The surface this nanobody covers on its target, the NADP-dependent 3-hydroxy acid dehydrogenase YdfG, is made mostly of loops, where nonpolar patches lie among hydroxyl groups, charges and exposed backbone.

The target sequence is: MTSTTTPPQTSTETSTDTSATGRTGLGTVLITGGSSGLGAATVQAVLAAGGTPLVLDLARPSADLPEGAYAEVDLSDPRAAEQAVRDVVEANGGRLDGVLTAAGIDFPAPLDGIDGPSWEKIVMVNLFGTAAVARAALPYLKASHGRIVTVASTLGIKAVGDATAYCASKFGVVGFTRSLAAETAGQIGVTLLIPGGMHTHFFDDRDAQYKPGADAVLNRPEDTAAAVVFALSQPAGCEVRELVVASSVETSWP

The starting nanobody is: QVQLAETGGGLVQPGGARTLSCAASESVSSMYAMGWYRQAPGKPRELVAEIQDDGDTKYGDSLKGRFTISRDNAANTVNLQMNNLAPEDTALYYCNALREIAMELYSYWGQGTQVTVSS

Predicted structure:
């Protein structure tokens, strides 16, 4: 009785395209919100790992990317988001190995202090934009046995005041991601990322009041991006399902 | 853009009690966490107490049992009750607030209020 006489090469890849690094390579990774914050840090982490980032963002990324690797898109328009995914993937070889949906917005206000269109836009970008990108990416990810990382927040698990739309959208991303993982089991990898607070901007407006230097409870977005790359790089059959990345002194989760 | 104002400092005798109050320009219920820190002359700033969005609290190791942090949503303040004060509690006490906006965590500090425990 033979147990394992030859380790199988499970790759079905016959392409001559050298942009794919085989089974251990990161491949082509689509990043929404790739021009700032976690998204931009992930663009850099993908480049450093030998992958090929594709960026969807309203603003142009600062990274020096090849022509056609960036598409300007408003993620509050789900049909435009879907088309931008297809267009950017097809312009770059038609293969997609990973996705990070890092785009997100917020406008803090009590419910009776935010106008309806502004409230709705938060949900459209954070939740509907995530779903639209995932929907358009799904055929490509199934073909490559690729992986998607969605981005919630600690405010997708717990709620604070003045954040009804943001919390609704991030709680919605948690539910969306878990349902997607269940229905695609064995076909793609699905990871829910729950980041704690990150330092993506300096503390502006210190001119009126100097504050003594104390270490803020912040991760660098580069540390969170390294965790994203880890989740995207797992071998076949291994899947990071949920990933909480926070400062070691932050106690808000769980 | 969040402004914090501490009150309640001053001179107190050993064994005495004092309540510090931190008023915020934004709703305290919208904060990820709020807390009190202190700094004695020539020493690093240290955590005194922290209260999180769900009401969970954390205290500096030497301060548990003597100090209590609480949030008052109606007054829009975070308060620190200090009991059995000793000269080693003499410090400048700072209010801190952490606010998460779109996955970015912003840290805000007050100007501080002096607590002096006479010997």
């Amino acid at each position: 009785m033979t147990s394992t006489t030859t380790p199988p090469q499970t790759s079905t890849e016959t392409s001559t395209d050298t942009s794919a690094t085989g089974r251990t390579g990161l491949g082509t990774v689509l990043i929404t919100g790739g021009s700032s914050g976690l998204g931009a840090a992930t663009v850099q982490a993908v480049l450093a790992a030998g992958g090929t980032p594709l960026v969807l963002d309203l603003a142009r990324p600062s990274a020096d990317l090849p022509e056609g690797a960036y598409a300007e898109v408003d993620l509050s328009d789900p049909r435009a988001a879907e088309q931008a995914v297809r267009d950017v993937v097809e312009a770059n070889g038609g293969r997609l190995d990973g996705v990070l949906t890092a785009a997100g917005i917020d406008f803090p206000a009590p419910l009776d202090g935010i106008d309806g269109p502004s409230w709705e836009k938060i949900v459209m970008v954070n939740l509907f934009g995530t779903a639209a990108v995932a929907r358009a990416a799904l055929p490509y990810l199934k073909a490559s046995h690729g992986r998607i990382v969605t981005v919630a927040s600690t405010l997708g698990i717990k709620a604070v005041g003045d954040a009804t739309a943001y919390c609704a959208s991030k709680f919605g991303v948690v539910g969306f991601t878990r349902s997607l993982a269940a229905e695609t089991a064995g076909q793609i990898g699905v990871t829910l990322l729950i980041p704690g607070g990150m330092h993506t901007h300096f503390f502006d407006d210190r001119d009126a009041q100097y504050k003594p230097g104390a270490d803020a409870v912040l991760n660098r977005p580069e540390d969170t991006a390294a965790a994203v790359v880890f989740a995207l790089s797992q071998p076949a059959g291994c899947e990071v399902r949920e990933l909480v990345v926070a400062s070691s002194v932050e106690t808000s989760w769980p | 853009q969040v402004q914090l104002a501490e009150t309640g400092g001053g001179l107190v005798q050993p064994g005495g009690a004092r309540t510090l109050s931190c008023a915020a320009s934004e709703s305290v219920s919208s904060m990820y966490a709020m807390g009190w820190y202190r700094q004695a002359p020539g020493k690093p700033r240290e955590l005194v107490a922290e209260i999180q969005d769900d009401g969970d609290t954390k205290y500096g190791d030497s301060l548990k049992g003597r100090f209590t942090i609480s949030r008052d949503n109606a007054a829009n303040t975070v308060n620190l009750q200090m009991n059995n004060l000793a000269p080693e509690d003499t410090a400048l006490y700072y209010c801190n607030a952490l606010r998460e906006i779109a996955m970015e965590l912003y840290s805000y500090w007050g100007q501080g209020t002096q607590v002096t425990v006479s010997s």

Numbering runs sequentially along each chain and follows no antibody scheme. The binder's CDR3 loop lies against target residues 153 to 155 and 195 to 203, while CDR1 and CDR2 reach toward 160 to 162 and 250 to 252. Every structure and every change in binding here is computed, with no measurement to confirm it. Mutations are always in the binder, and each is judged against the working design, the best so far.

With D53M, A102P and L105K, is the binder predicted to hold the target more firmly? No, far less firmly. Originally D53 touches target V160, A102 touches target I105, and L105 rests on target G197 while bonding backbone to backbone with M198. The variant has no reliable pose. Proline may strain the loop, or lysine may bring unwelcome charge, but the effects cannot be separated.

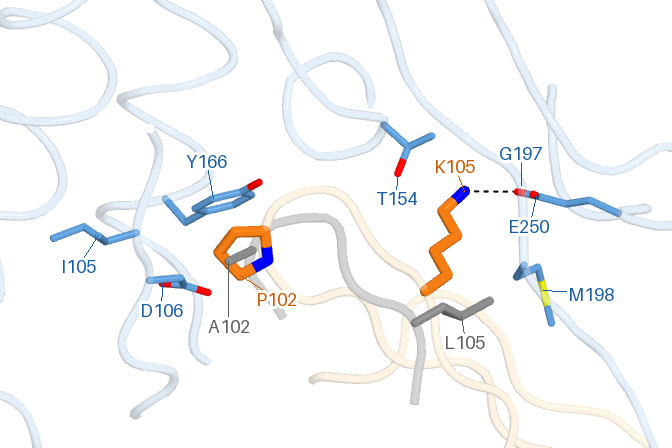
L105K and A102P near target I105, G197 and M198, with old side chains gray, new ones orange and target residues blue. Dashes in these pictures mark polar contacts in a single prediction; the text goes by what most predictions agree on, which may be fewer bonds.

Would A102F with Y106F be a step backward? Yes, predicted binding worsens. The alanine sits against target I105 and the tyrosine against target F203, and the variant cannot be placed with confidence. A ring may be too bulky at 102, though neither mutation is tested alone.

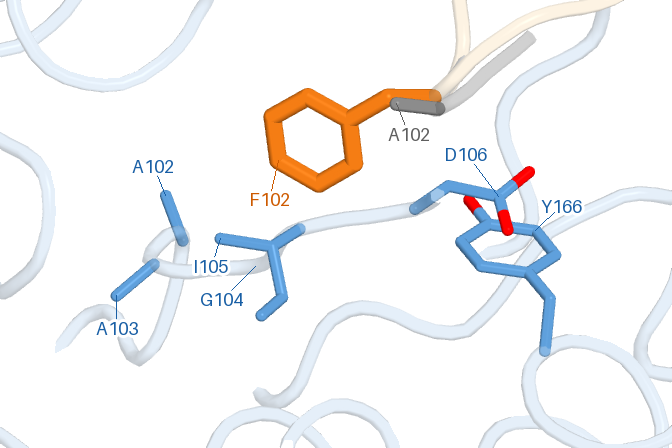
A102F near target G104, I105 and Y166.

E100L: keep or toss? Toss, as computed binding falls sharply and no dependable pose remains. The glutamate hydrogen-bonds to target S153 and T154 and touches L155. Leucine cannot make those bonds, so it probably leaves the two hydroxyls short of partners in this design.

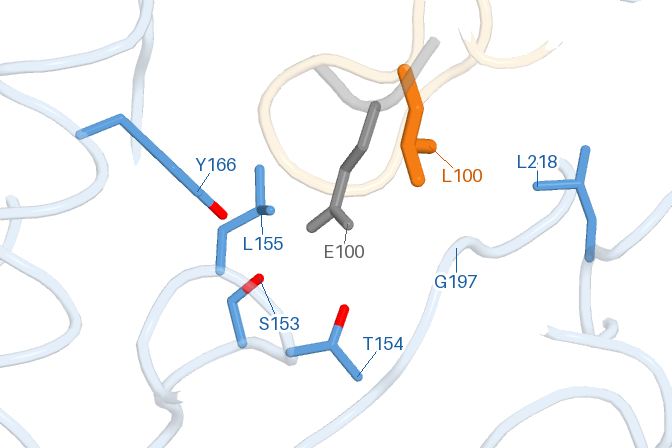
E100L near target S153, T154 and L155.

Is Q52G with Y106R an improvement on the working design? No, it is a predicted step backward. Glycine removes a side chain that hydrogen-bonds to target T251 and touches S252, while arginine replaces the ring against target F203. Either loss could matter, and the pose is too uncertain to say which.

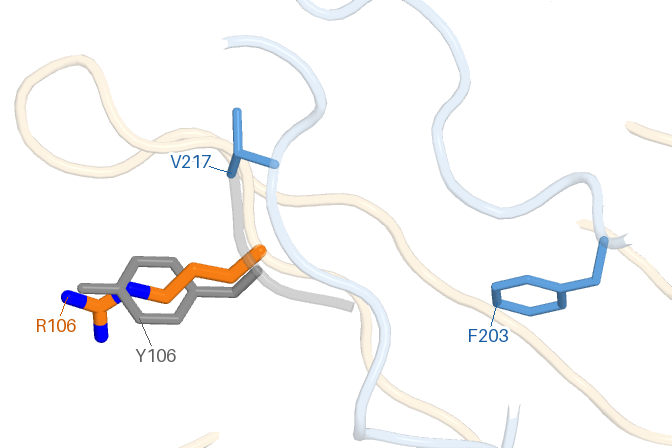
Y106R near target F203 and V217.

Does R99Y give a firmer modelled grip? No, a much weaker one, without a convincing pose. R99 forms a salt bridge with target D162, which the binder's acidic E26 also approaches. Tyrosine may fail through both its bulk and its lack of a balancing positive charge.

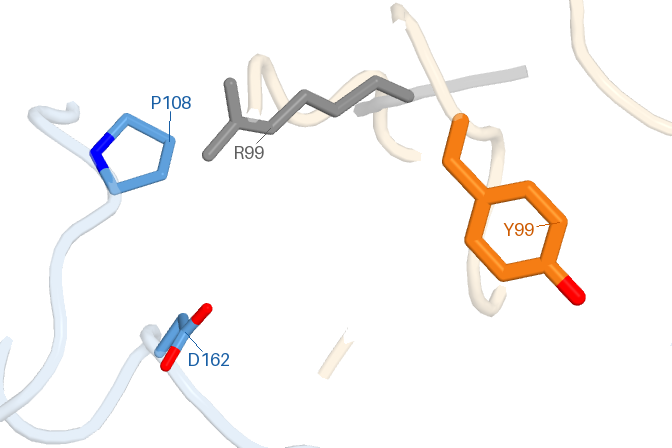
R99Y near target P108 and D162.

Would M103I, L105A and Y108F set the binder back? No, the prediction is closer to standing still. I103 trades methionine's contact with target V151 for S153, keeping P195, M198 and the backbone bonds to Y166 and M198. A105 stays on target G197 and reaches L218 but loses its backbone bond, and position 108 makes no steady contact either way. The pose shifts and R99 loses its salt bridge, so gains and losses may cancel. The starting design stays.

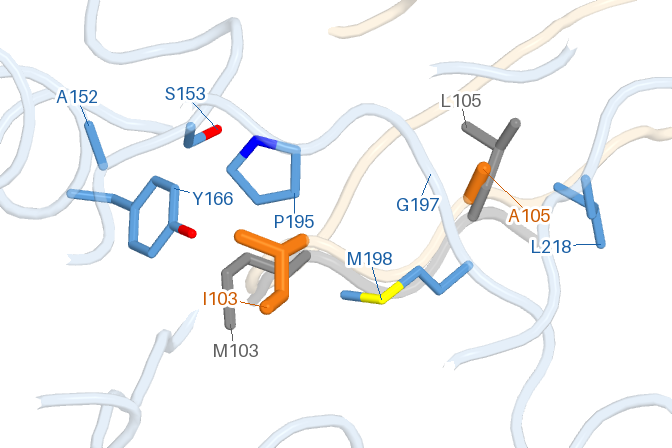
M103I and L105A near target S153, P195, G197 and L218.

Keep or toss L105M, Y106F and S107F? Keep: predicted binding improves, and this becomes the working design. M105 preserves the contacts with target G197 and M198 and adds L218. Where serine had no steady partner, F107 lies on target A216 and L218. Covering that nonpolar patch plausibly outweighs F106 leaving target F203 and the binder's R45 leaving P212, though no single mutation can claim the credit.

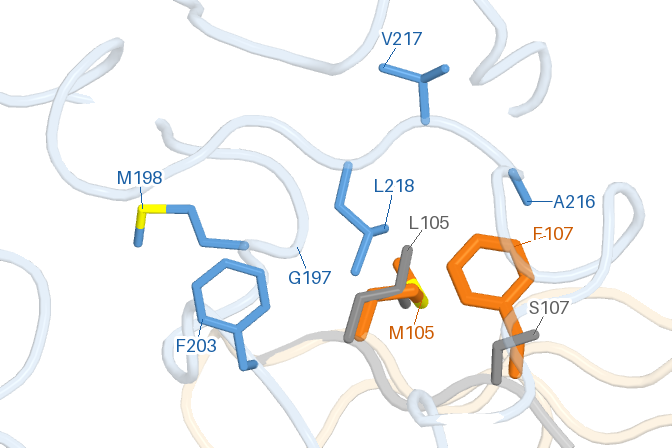
L105M and S107F near target G197, A216 and L218.

Does D53F with I101K improve on that? No, it is a large predicted step backward, with no trustworthy pose. In the working design, D53 touches target V160 and forms a salt bridge with K158, while I101 leans on target D106 and P108. A rigid ring at 53 may fit poorly, or lysine may be a poor substitute for isoleucine against the proline.

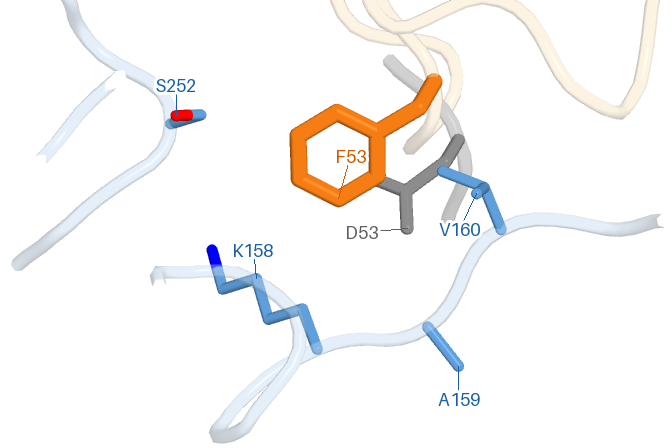
D53F near target K158, V160 and S252.

With Y32K and M103R, would the binder be expected to hold on more tightly? No, far less tightly, and its placement becomes uncertain. Y32 hydrogen-bonds to target E250 and touches T154, K158 and S252, while M103 nestles among target V151, P195 and M198. Lysine might be repelled by K158, and arginine probably brings too much length and charge to an enclosed spot.

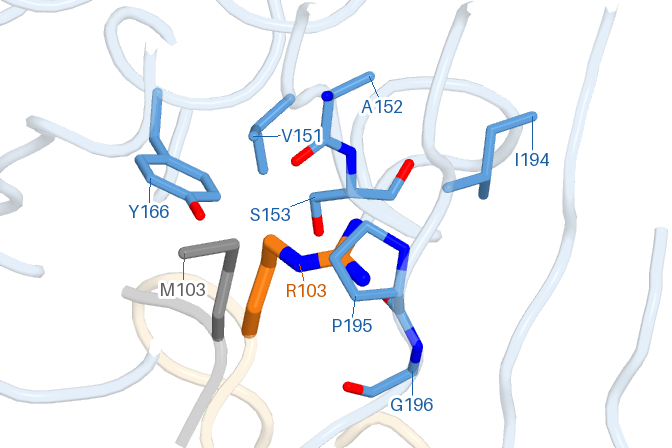
M103R, laid onto the earlier design's pose, near target V151, Y166 and P195.

Is S29L with Y32W a step backward? Yes, modelled binding worsens. L29 keeps the backbone bond to target G161, which needs no particular side chain. W32 still touches target T154 and S252, but loses tyrosine's hydrogen bond to E250 and its contact with K158. The pose shifts, separating the binder's Q52 from target S252 and the binder's K58 from target T251. The larger ring is a plausible cause.

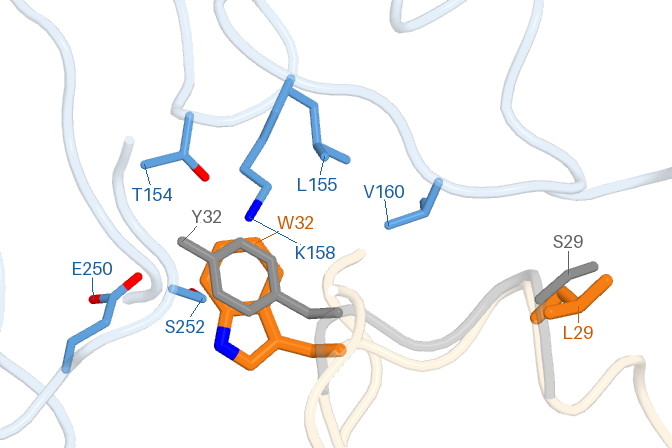
Y32W and S29L near target T154, K158, E250 and S252.

S30K, E100L and F107R: worth keeping? No, computed binding drops steeply and no clear pose emerges. Lysine could in principle suit target D162, which S30 touches. But leucine again removes the bonds to target S153 and T154, and arginine puts charge where F107 covers A216 and L218, so there are several suspects.

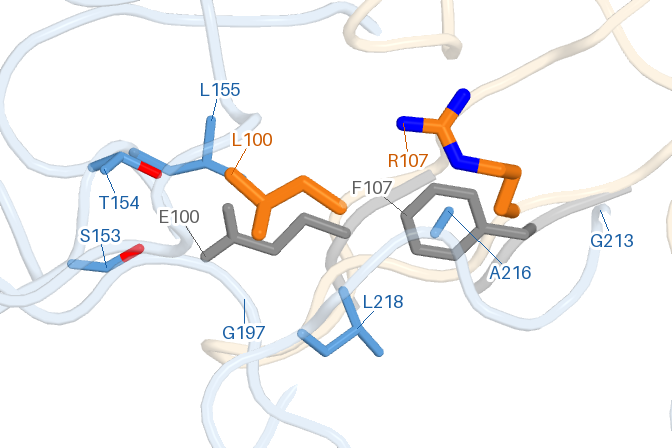
E100L and F107R, laid onto the earlier design's pose, near target S153, T154, A216 and L218.

Is E100L with M103N an improvement? Yes, a predicted improvement, and both are carried forward. L100 keeps only the contact with target L155. N103 gives up methionine's packing but retains the backbone bonds, and adds hydrogen bonds to target S153, Y166 and the backbone of A152. Asparagine seems to take over the polar role that glutamate vacates, which could explain why leucine now succeeds. M103N is never tested alone, so the lesson belongs to the pair.

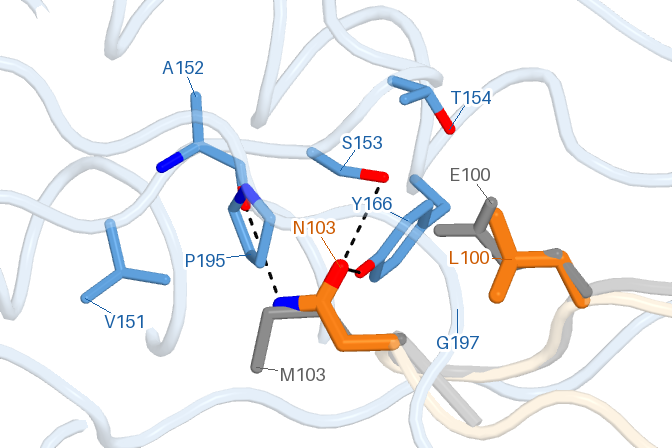
M103N and E100L near target A152, S153, T154 and Y166.

Would L100R and I101P tighten the predicted hold? No, they loosen it greatly, leaving no credible pose. L100 rests on target L155 and I101 on target D106 and P108. Arginine adds charge beside a nonpolar partner and proline restricts the backbone, so either could unseat the loop.

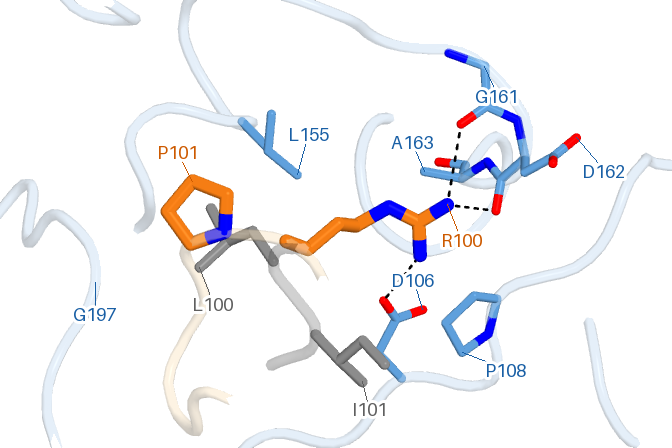
L100R and I101P near target D106, P108 and L155.

Is D53M on its own a setback? No, it is a predicted step forward and joins the working design. Methionine keeps aspartate's contacts with target K158 and V160 and extends to L155, while the binder's neighboring D54 takes over the salt bridge to K158. A flexible nonpolar chain apparently adds packing without costing the charge pair. Its earlier failure alongside A102P and L105K may therefore reflect those companions or the different background.

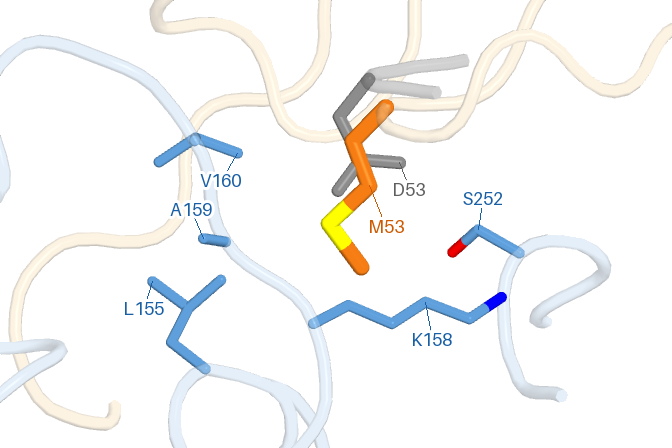
D53M near target L155, K158 and V160.

Should E104W be kept or tossed? Tossed, because expected binding worsens. Tryptophan spreads over target G37, M198, H199, T200 and P221, but loses glutamate's hydrogen bond to T200. Broader contact apparently fails to repay the loss of that polar partner.

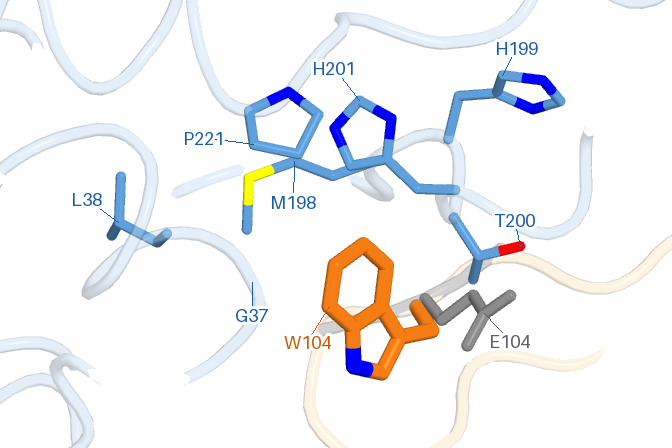
E104W near target G37, H199, T200 and P221.

Does S30I with Y32W beat the working design? No, it is a large step backward in the prediction. I30 adds target G161 to serine's contact with D162. W32 keeps a hydrogen bond to target E250, swaps the one to T154 for S252, and also reaches K158 and W253. Elsewhere, the binder's A102 gains target Y166, but M53 loses L155 and E104 loses its bond to T200. These contacts do not readily explain so large a drop.

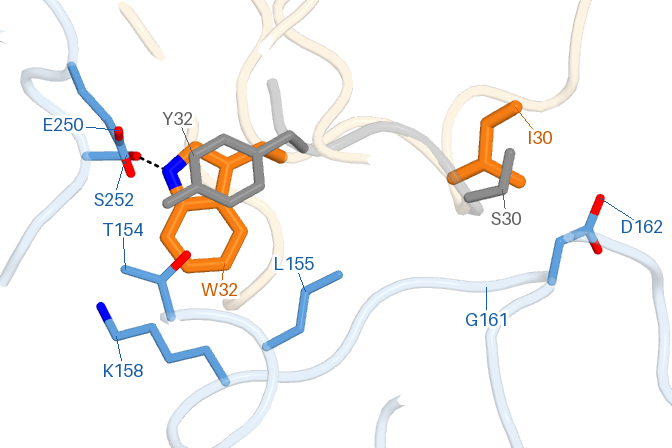
Y32W and S30I near target T154, D162, E250 and S252.

The best design overall carries D53M, E100L, M103N, L105M, Y106F and S107F. It is predicted to bind far better than the start, with moderate confidence in its interface.

Its sequence is: QVQLAETGGGLVQPGGARTLSCAASESVSSMYAMGWYRQAPGKPRELVAEIQMDGDTKYGDSLKGRFTISRDNAANTVNLQMNNLAPEDTALYYCNALRLIANEMFFYWGQGTQVTVSS

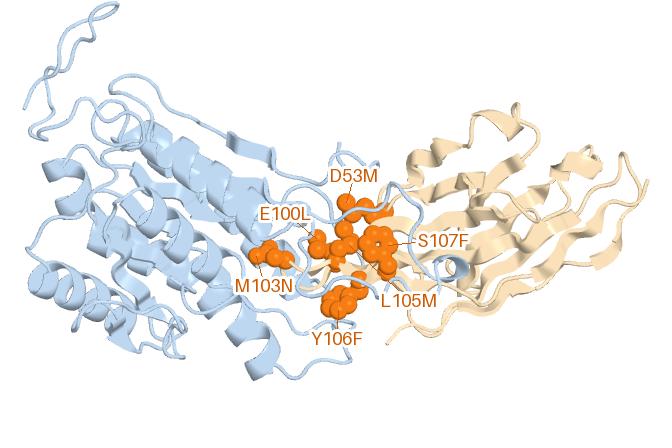
The final complex, with the target pale blue, the binder pale orange and side chains that differ from the start as orange spheres.

The predictions favor a binder that covers this target's nonpolar patches while keeping partners for its polar groups. CDR3 carries most of the interface: M105 and F107 cover target L218, with the ring also reaching F203, P212 and A216, while L100 meets L155 and I101 meets P108. Binder positions 103 and 105 bond backbone to backbone with target M198. Leucine at 100 is favored only alongside asparagine at 103, although that asparagine's side-chain hydrogen bonds do not persist in the final model, so their role is uncertain.

Around this core, the models favor arginine at 99 for target D162, glutamate at 104 for T200, tyrosine at 32 for T154 and E250, and methionine at 53 beside an aspartate that pairs with K158. They discourage large aromatic replacements at 99 and 104. On weaker evidence from combined mutations, they also discourage tryptophan at 32, proline at 101 or 102, and new positive charges where CDR3 packs against the target.